Student: I'd like to work through an antibody Fv, a paired VH and VL, against an Hpt domain-containing protein from Parvularculaceae. Residues are numbered straight along each chain.
Target: MTAASAIDFNHLNKYVMGDDTLRDEVLSIFVEQLGMLLEKFDPAIDDYSWKNTAHTLKGAARGVGAWDVGDLCQEAETLTGDVGNKEKARKMLLEALKRKSKDVIEAAQNVVGGREEGLINV
Starting design: VH: QVQLVQSGAEVKKPGSSVKVSCKASGGSLNYYLVSWVRQAPGQGLEWMGGILIVFGMINYAQKFQGRVTITADESTSTAYMELSSLRSEDTAVYYCARLRFTRRLIPYAGVWGQGTMVTVSS VL: QSVLTQPPSVSGAPGQRVTISCTGGNSKIGAGYYVHWYQQLPGAAPKLLIYGNNKRPSGVPDRFSGSQSGTSASLAITGLQADDEADYYCQSSERGSTQLFFGGGTQLTVL

Predicted starting complex, target first:
Amino acid sequence: MTAASAIDFNHLNKYVMGDDTLRDEVLSIFVEQLGMLLEKFDPAIDDYSWKNTAHTLKGAARGVGAWDVGDLCQEAETLTGDVGNKEKARKMLLEALKRKSKDVIEAAQNVVGGREEGLINV
Amino acid sequence: QVQLVQSGAEVKKPGSSVKVSCKASGGSLNYYLVSWVRQAPGQGLEWMGGILIVFGMINYAQKFQGRVTITADESTSTAYMELSSLRSEDTAVYYCARLRFTRRLIPYAGVWGQGTMVTVSS
Amino acid sequence: QSVLTQPPSVSGAPGQRVTISCTGGNSKIGAGYYVHWYQQLPGAAPKLLIYGNNKRPSGVPDRFSGSQSGTSASLAITGLQADDEADYYCQSSERGSTQLFFGGGTQLTVL
């Protein structure tokens, strides 16, 4: 199975109106937010925090065209309440989410490249 | 060329609420940070809060936490700011702005609304 | 406790040069945060004048310039005109943040 693009750039380019600089800004912000949100994802946290984190990442992922990450987050939202083996289900889903998120981060960083992101840090 | 058009001036009683709208024409707000900034008569610019719509990121200035609500309607390219429990000190011109991020992700306001005068008096 | 400090006022004669400072300390401007500048004419909304320390958006004349050194940023205006009489604000933010830090504003008078 050939994996679909980690980011649907047709979607993103449509909404940034072909502005490559705005696209790169949006992708750079997304990479920062994805990293922070993934750190909050813990299989053992309360339902409210779990669902809220999943919902937030779902919206952001779909906003940039990271459909697979968005779909995993939608599934994650259902892992609340009286779900059997909830922590195990959350752990398995989080592992899949982290793998897909790595692909998305790499795709975003390849587009943004080495342009100007690291100028201050060097 | 995008313009931000805000709702008209309002006169309010203390203790009431006001909701100011900010509509983009000739463009969209969805992939931009939208900020709300107010200016009391003879005073400087005061940041109230902002929303990065596509990511669902919302932040409020601590001074307004609990009194301000910022929302957006993606389908109409409109952002809203609601300020509750109004006092005479809330008399000000309220601006919306659409922001971009620099390469170091430091936002700046490229486009401003015309401002909405809100007068709070008994 | 403003994160960014500006002088409350500056003045100059037509044709002269003035500068407006914006000081933020090492945890802000000195840490490589970009500074942006806005002009607010009497009765008008603010307008972007300089972004990223020193870049001019289209339509801003080159007699407006920005610079940054150490913990301070500066807006320079040469060839002063009566129409430059306005309030000027610097602004910065933390990286990737929605929070904006404005300076207190500087009133420019052209005499």
How does the starting design sit?

Tutor: Mostly through its heavy chain, on a helical face of the target. H:Phe55 rests in a greasy patch of target Val26, Ile29, Phe30, Ala60 and Val64. H:Tyr31 lies against target Leu12, Tyr15, Val26 and Gly63, and hydrogen-bonds to His11 and the backbone of Gly63. H:Phe101 covers target Glu25 and Ile29, and its backbone hydrogen-bonds to Glu25. Charge pairs surround this: H:Arg100 with target Asp19 and Glu25, H:Arg103 with Glu116, and L:Arg95 with Glu32. All of this, structures and outcomes alike, comes from a prediction model, and no experiment has tested it. Each step starts from the best design so far, and mutations are kept only if the prediction improves.

Student: First step, then: is H:Phe55→Leu/H:Arg100→Lys likely to hurt the interaction with the target?

Tutor: Yes, it's predicted to hurt, so the starting design stays. H:Leu55 keeps only target Val26 and Phe30, while H:Lys100 loses both salt bridges and just grazes Glu25. The pose shifts too, and H:Tyr31 gives up its hydrogen bonds. Leucine's smaller, non-aromatic side chain probably fills the patch less well, but the two mutations can't be separated.

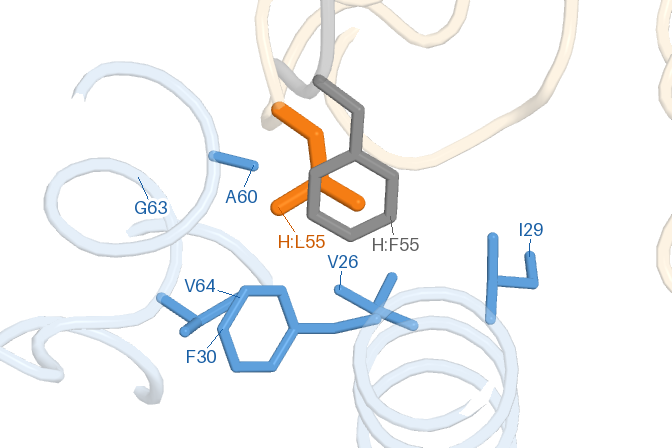
H:Phe55→Leu near target Val26, Ile29, Phe30, Ala60, Gly63 and Val64, with the old side chain gray, the new one orange and the target blue. Only one of the repeated predictions is pictured each time, with dashes for its possible hydrogen bonds; some don't hold up in repeat predictions, and the text doesn't count them.

Student: Does H:Leu52→Val/H:Leu105→Val give better affinity than the best design so far?

Tutor: No, much poorer affinity is predicted. H:Leu105 was lying on target Ser28 and Ile29, and H:Leu52 only brushed Ile29. The model can't place either valine with confidence. Valine is shorter, so it may not reach as far, though which change matters more is unknown.

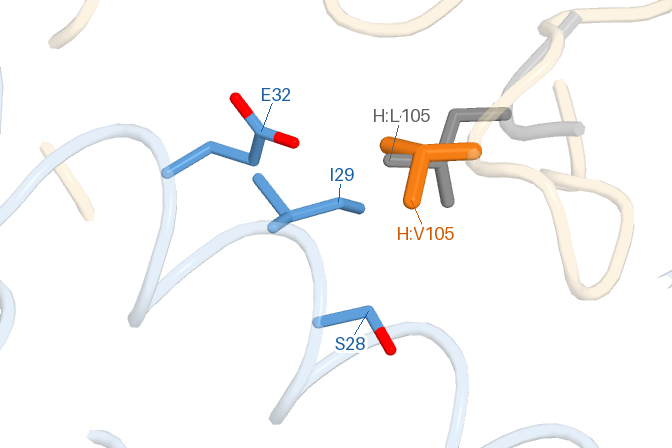
H:Leu105→Val, with target Ser28, Ile29 and Glu32.

Student: Is binding lower or higher after H:Phe55→Trp/L:Arg95→Lys?

Tutor: Lower, by the prediction. H:Trp55 still covers target Ile29, Phe30, Ala60 and Val64 and adds Gln33, but it leaves Val26. L:Lys95 loses the salt bridge to Glu32. The pose also moves, costing H:Val54 its contact with Gly63 and H:Arg100 its contact with Leu22. Tryptophan is aromatic but bulkier, so it may not fit where phenylalanine did; the lost salt bridge could equally be to blame.

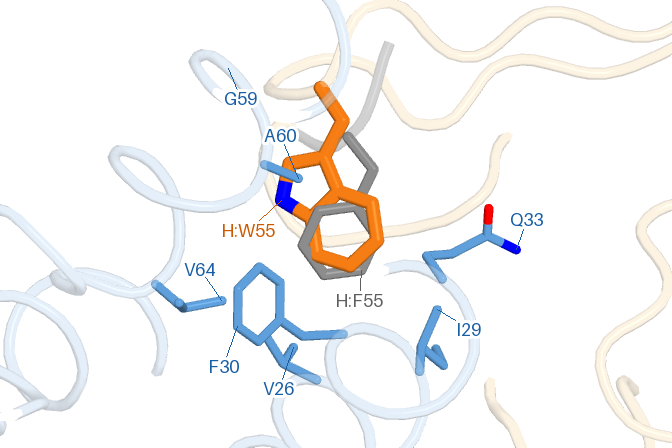
H:Phe55→Trp, with target Val26, Ile29, Phe30, Gln33, Gly59, Ala60 and Val64.

Student: How does H:Phe55→Leu/H:Phe101→Ser change affinity?

Tutor: It probably lowers it. Both phenylalanines sat on target Ile29, and neither replacement has a position the model trusts. Serine is small and polar, a poor stand-in for an aromatic ring on a greasy surface. The drop belongs to the pair, not to either mutation alone.

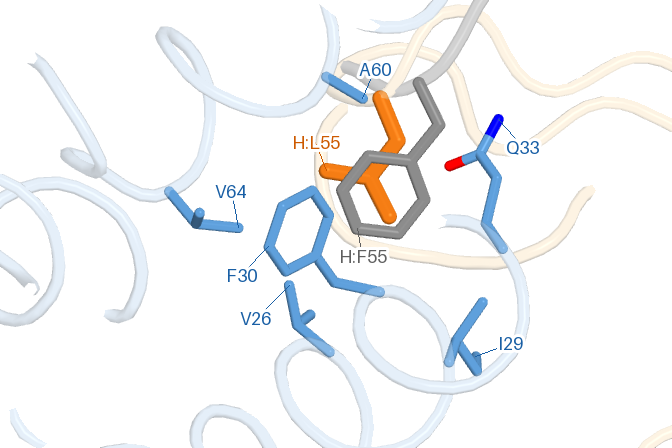
H:Phe55→Leu, with target Val26, Ile29, Phe30, Gln33, Ala60 and Val64.

Student: Does H:Met57→Asp/L:Gly32→Met disrupt the association?

Tutor: Yes, and severely, according to the model. H:Met57 was resting on target Gln33, whereas L:Gly32 had no lasting contact. Both new side chains are poorly placed. Aspartate brings a negative charge near a target surface that already carries acids such as Glu32, which may be part of the trouble.

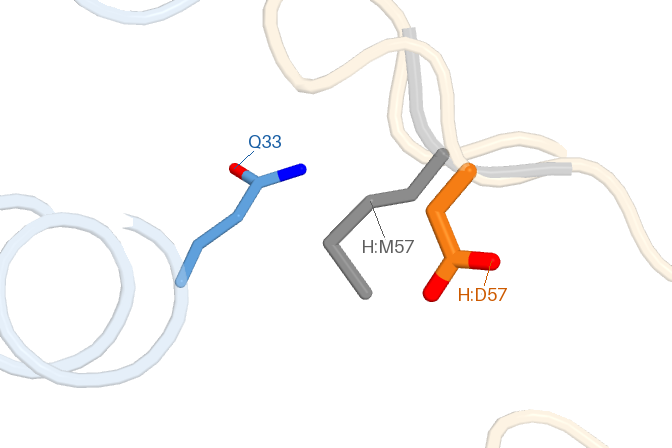
H:Met57→Asp, with target Gln33.

Student: Is H:Arg104→Asp/H:Pro107→Ser likely to hurt the interaction, given that neither residue touches the target?

Tutor: Yes, it's expected to hurt even so. The new residues don't touch the target either, but the pose shifts around them. H:Arg103 trades its salt bridge with target Glu116 for contact with Asp24 and a hydrogen bond to the backbone of Val112. H:Arg100 loses Asp19, and H:Tyr31 loses His11. Swapping a positive charge for a negative one beside an acidic target is a likely contributor.

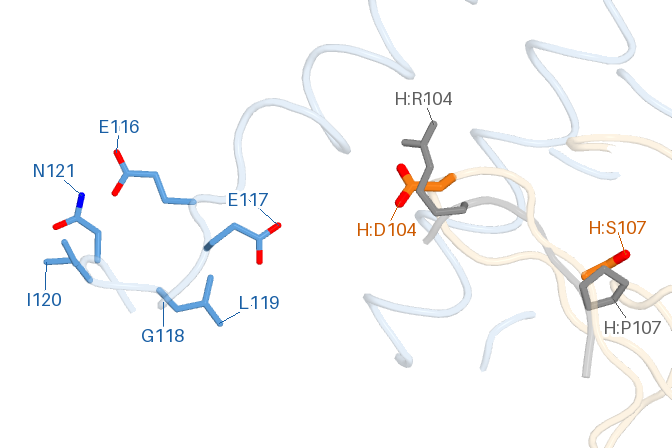
H:Arg104→Asp/H:Pro107→Ser, with target Glu116, Glu117, Gly118, Leu119, Ile120 and Asn121.

Student: Does H:Leu99→Gly/L:Ala31→Gly give better affinity than the best design so far?

Tutor: No, about equal affinity is predicted, so it isn't carried forward. None of these residues, old or new, holds a steady contact. H:Arg103 does lose target Glu116 altogether, which suggests that this salt bridge adds little.

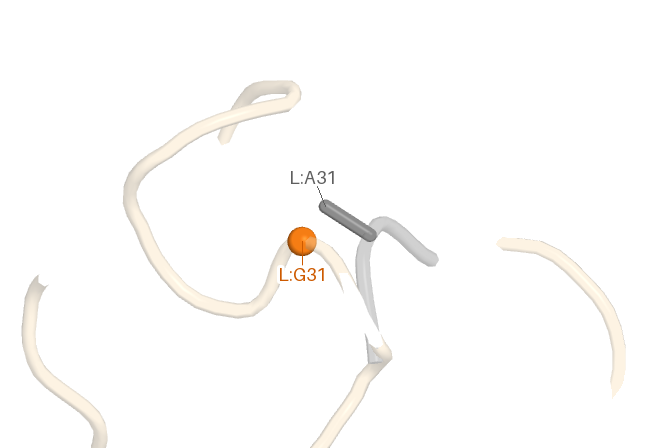
L:Ala31→Gly, with no target residue close enough to be drawn.

Student: Is binding lower or higher after L:Gly96→Leu?

Tutor: Higher, the model predicts, and this becomes the best design so far. Glycine only skimmed target Ile29 and Gln33; leucine settles on Ile29 and Glu32. That comes despite H:Tyr31 losing its hydrogen bond to His11 and H:Leu105 losing Ile29. Glycine has no side chain to offer, so the likely gain is new greasy contact, and here a single mutation earns the credit.

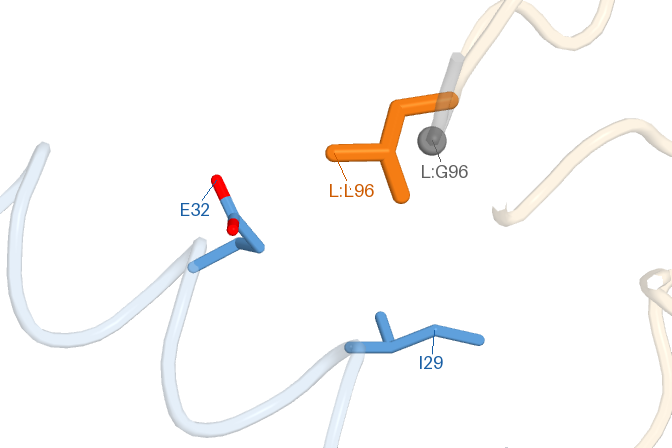
L:Gly96→Leu, with target Ile29 and Glu32.

Student: How does H:Phe101→Tyr change affinity?

Tutor: It probably lowers it. The ring stays on target Ile29, but the contact with Glu25 goes, along with the backbone hydrogen bond there. Tyrosine differs only by a hydroxyl, so that extra polar group presumably spoils a close fit.

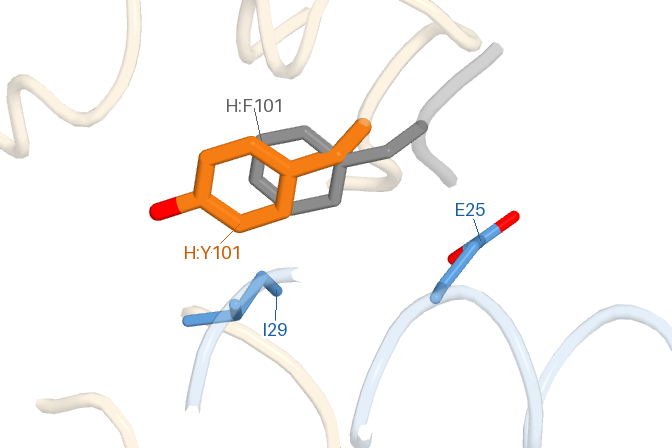
H:Phe101→Tyr, with target Glu25 and Ile29.

Student: Does H:Ser28→Asn/H:Met57→Ile disrupt the association?

Tutor: No, association is predicted to improve, and both mutations join the best design so far. H:Ser28 had no steady contact, while H:Asn28 lies against target Tyr15, perhaps because its side chain is larger. H:Ile57 touches Gln33 as lightly as methionine did. The contacts point to H:Asn28, but the two were never tested apart.

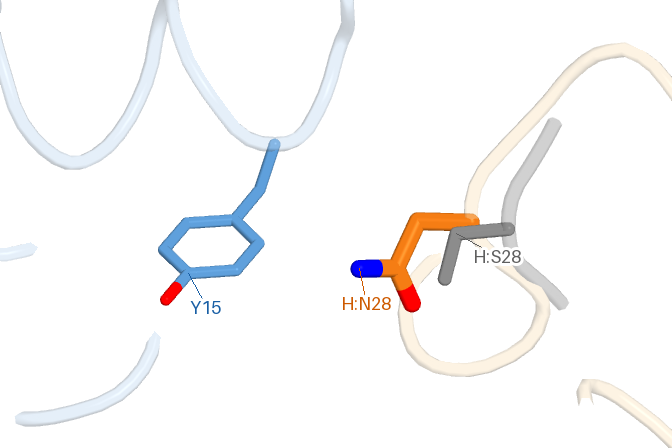
H:Ser28→Asn, with target Tyr15.

Student: Is H:Tyr31→Leu likely to hurt the interaction? Leucine is greasy too.

Tutor: Yes, it's predicted to hurt badly. H:Tyr31 was covering target Tyr15, Val26 and Gly63 and hydrogen-bonding to the backbone of Gly63. H:Leu31 has no steady contact at all, and a new hydrogen bond from H:Glu74 to Tyr15 doesn't make up for it. Leucine lacks both the aromatic ring and the hydroxyl, which probably explains the loss.

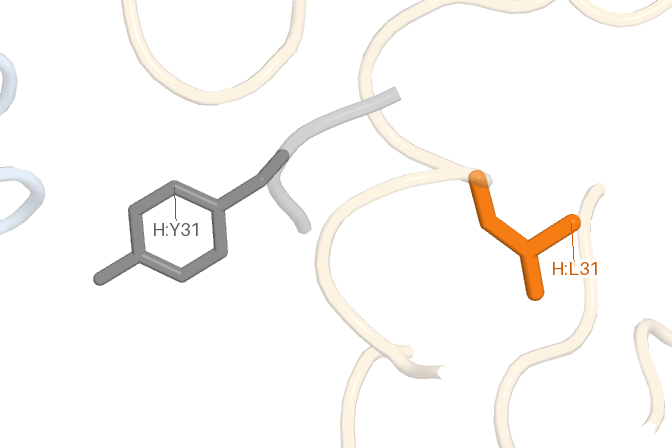
H:Tyr31→Leu, with the old binder laid onto the new pose and no target residue close enough to be drawn.

Student: Does H:Tyr31→Gln, which is polar, give better affinity than the best design so far?

Tutor: No, far poorer affinity is predicted. The model has no trustworthy position for the glutamine, so the contacts with target Tyr15, Val26 and Gly63 can't be counted on. Glutamine can hydrogen-bond, but it has no ring to lay on the surface, a likely reason for the loss.

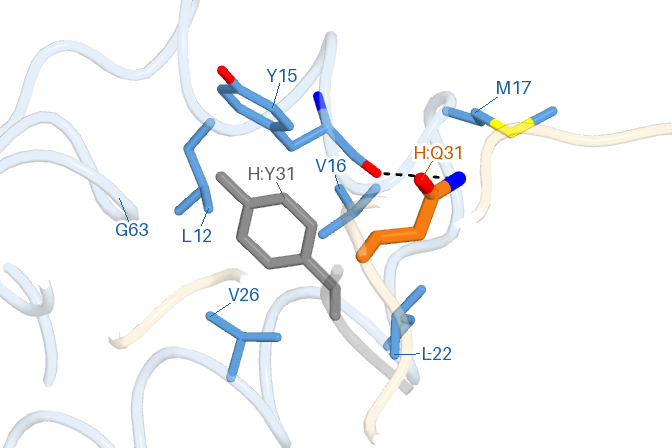
H:Tyr31→Gln, with target Leu12, Tyr15, Val16, Met17, Leu22, Val26 and Gly63.

Student: Is binding lower or higher after H:Phe101→Leu/L:Gln99→Pro?

Tutor: Much lower, by the prediction, and the contacts don't explain it well. H:Leu101 still covers target Glu25 and Ile29 and even has a backbone hydrogen bond to Glu25. L:99 touches nothing steadily before or after. H:Asn28 does lose Tyr15, but that seems a small change for so large a drop, and the pair can't be untangled.

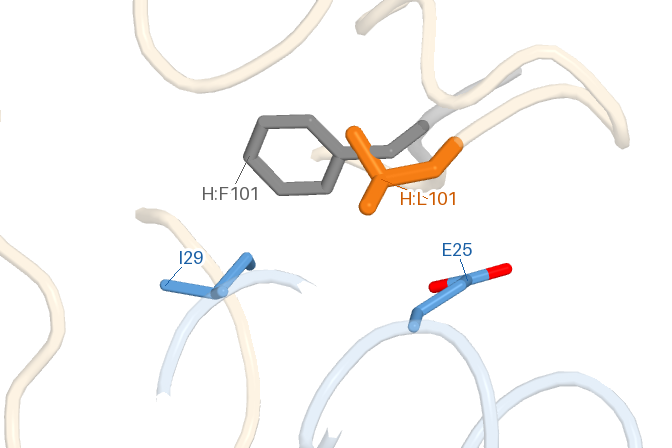
H:Phe101→Leu, with target Glu25 and Ile29.

Student: How does H:Phe55→Leu/L:Ser97→Pro change affinity?

Tutor: It probably lowers it. H:Leu55 stays on target Ile29, Phe30 and Ala60, and its backbone gains a hydrogen bond to Gln33, but Val26 and Val64 are lost. L:97 has no steady contact either way. The smaller side chain again seems to cover less of the patch, though the proline may contribute.

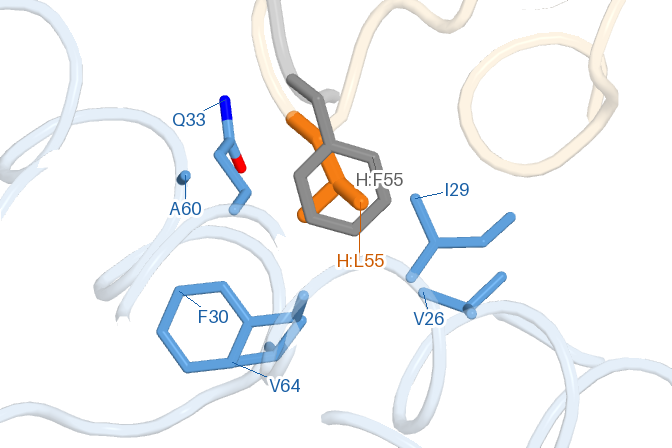
H:Phe55→Leu, with target Val26, Ile29, Phe30, Gln33, Ala60 and Val64.

Student: Does H:Tyr31→Lys disrupt the association?

Tutor: Yes, severely, in the model's view. The lysine can't be placed with confidence, and tyrosine's contacts with target Tyr15, Val26 and Gly63 are no longer secure. A flexible charged chain is probably a poor substitute for an aromatic ring here.

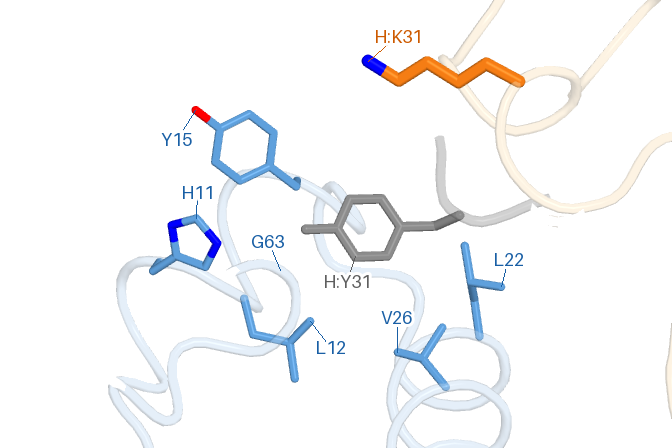
H:Tyr31→Lys, laid onto the earlier design's pose, with target His11, Leu12, Tyr15, Leu22, Val26 and Gly63.

Student: Is H:Phe55→Leu/H:Gly56→Asp likely to hurt the interaction?

Tutor: Yes, a large loss is predicted. H:Leu55 keeps target Ile29, Phe30 and Ala60 but drops Val26, Gln33 and Val64. H:Asp56 makes no steady contact, and the pose shifts. The added negative charge near an acidic target may worsen matters, but the pair doesn't prove it.

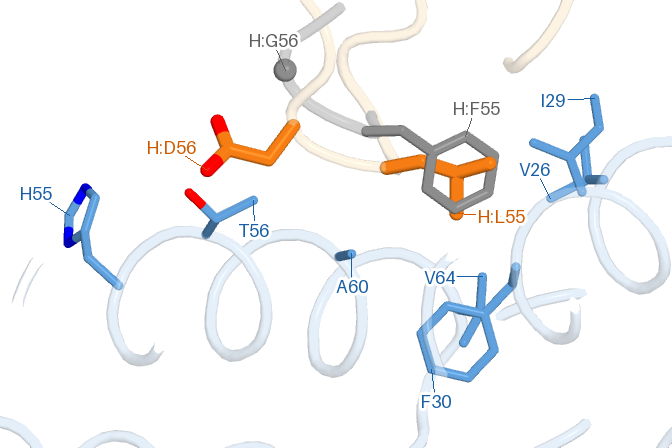
H:Phe55→Leu/H:Gly56→Asp, with target Val26, Ile29, Phe30, His55, Thr56, Ala60 and Val64.

Student: So which design ends up best?

Tutor: The one carrying L:Gly96→Leu, H:Ser28→Asn and H:Met57→Ile. It's predicted to bind far better than the start, though the model is only moderately confident in its interface.
Final design: VH: QVQLVQSGAEVKKPGSSVKVSCKASGGNLNYYLVSWVRQAPGQGLEWMGGILIVFGIINYAQKFQGRVTITADESTSTAYMELSSLRSEDTAVYYCARLRFTRRLIPYAGVWGQGTMVTVSS VL: QSVLTQPPSVSGAPGQRVTISCTGGNSKIGAGYYVHWYQQLPGAAPKLLIYGNNKRPSGVPDRFSGSQSGTSASLAITGLQADDEADYYCQSSERLSTQLFFGGGTQLTVL

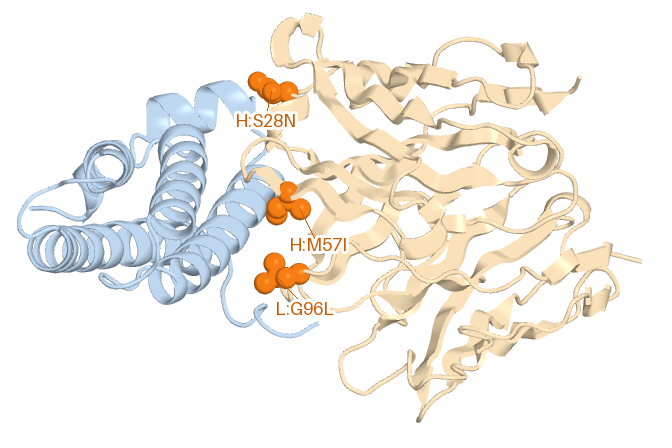
The whole final complex, target pale blue and binder pale orange, with the side chains that differ from the start as orange spheres.

Student: What does this target want from a binder?

Tutor: The predictions favor aromatic side chains on its greasy helical face. The clearest case is H:31, where tyrosine beats leucine, glutamine and lysine, each tested alone. At H:101, phenylalanine is preferred: tyrosine alone does worse, and serine and leucine also lose, though in pairs. At H:55, phenylalanine looks best over the patch from Val26 to Val64, but leucine and tryptophan were only ever tried alongside other mutations. L:96 favors leucine over glycine. Asparagine at H:28 and isoleucine at H:57 help as a pair.

Around that core, arginines at H:100 and L:95 suit the target's acids, and lysine looks weaker at both, again only in pairs. The H:Arg103 salt bridge seems dispensable. It's wise to avoid aspartate at H:56, H:57 and H:104, and to be wary of shortening H:Leu52 or H:Leu105, although none of those was tested alone.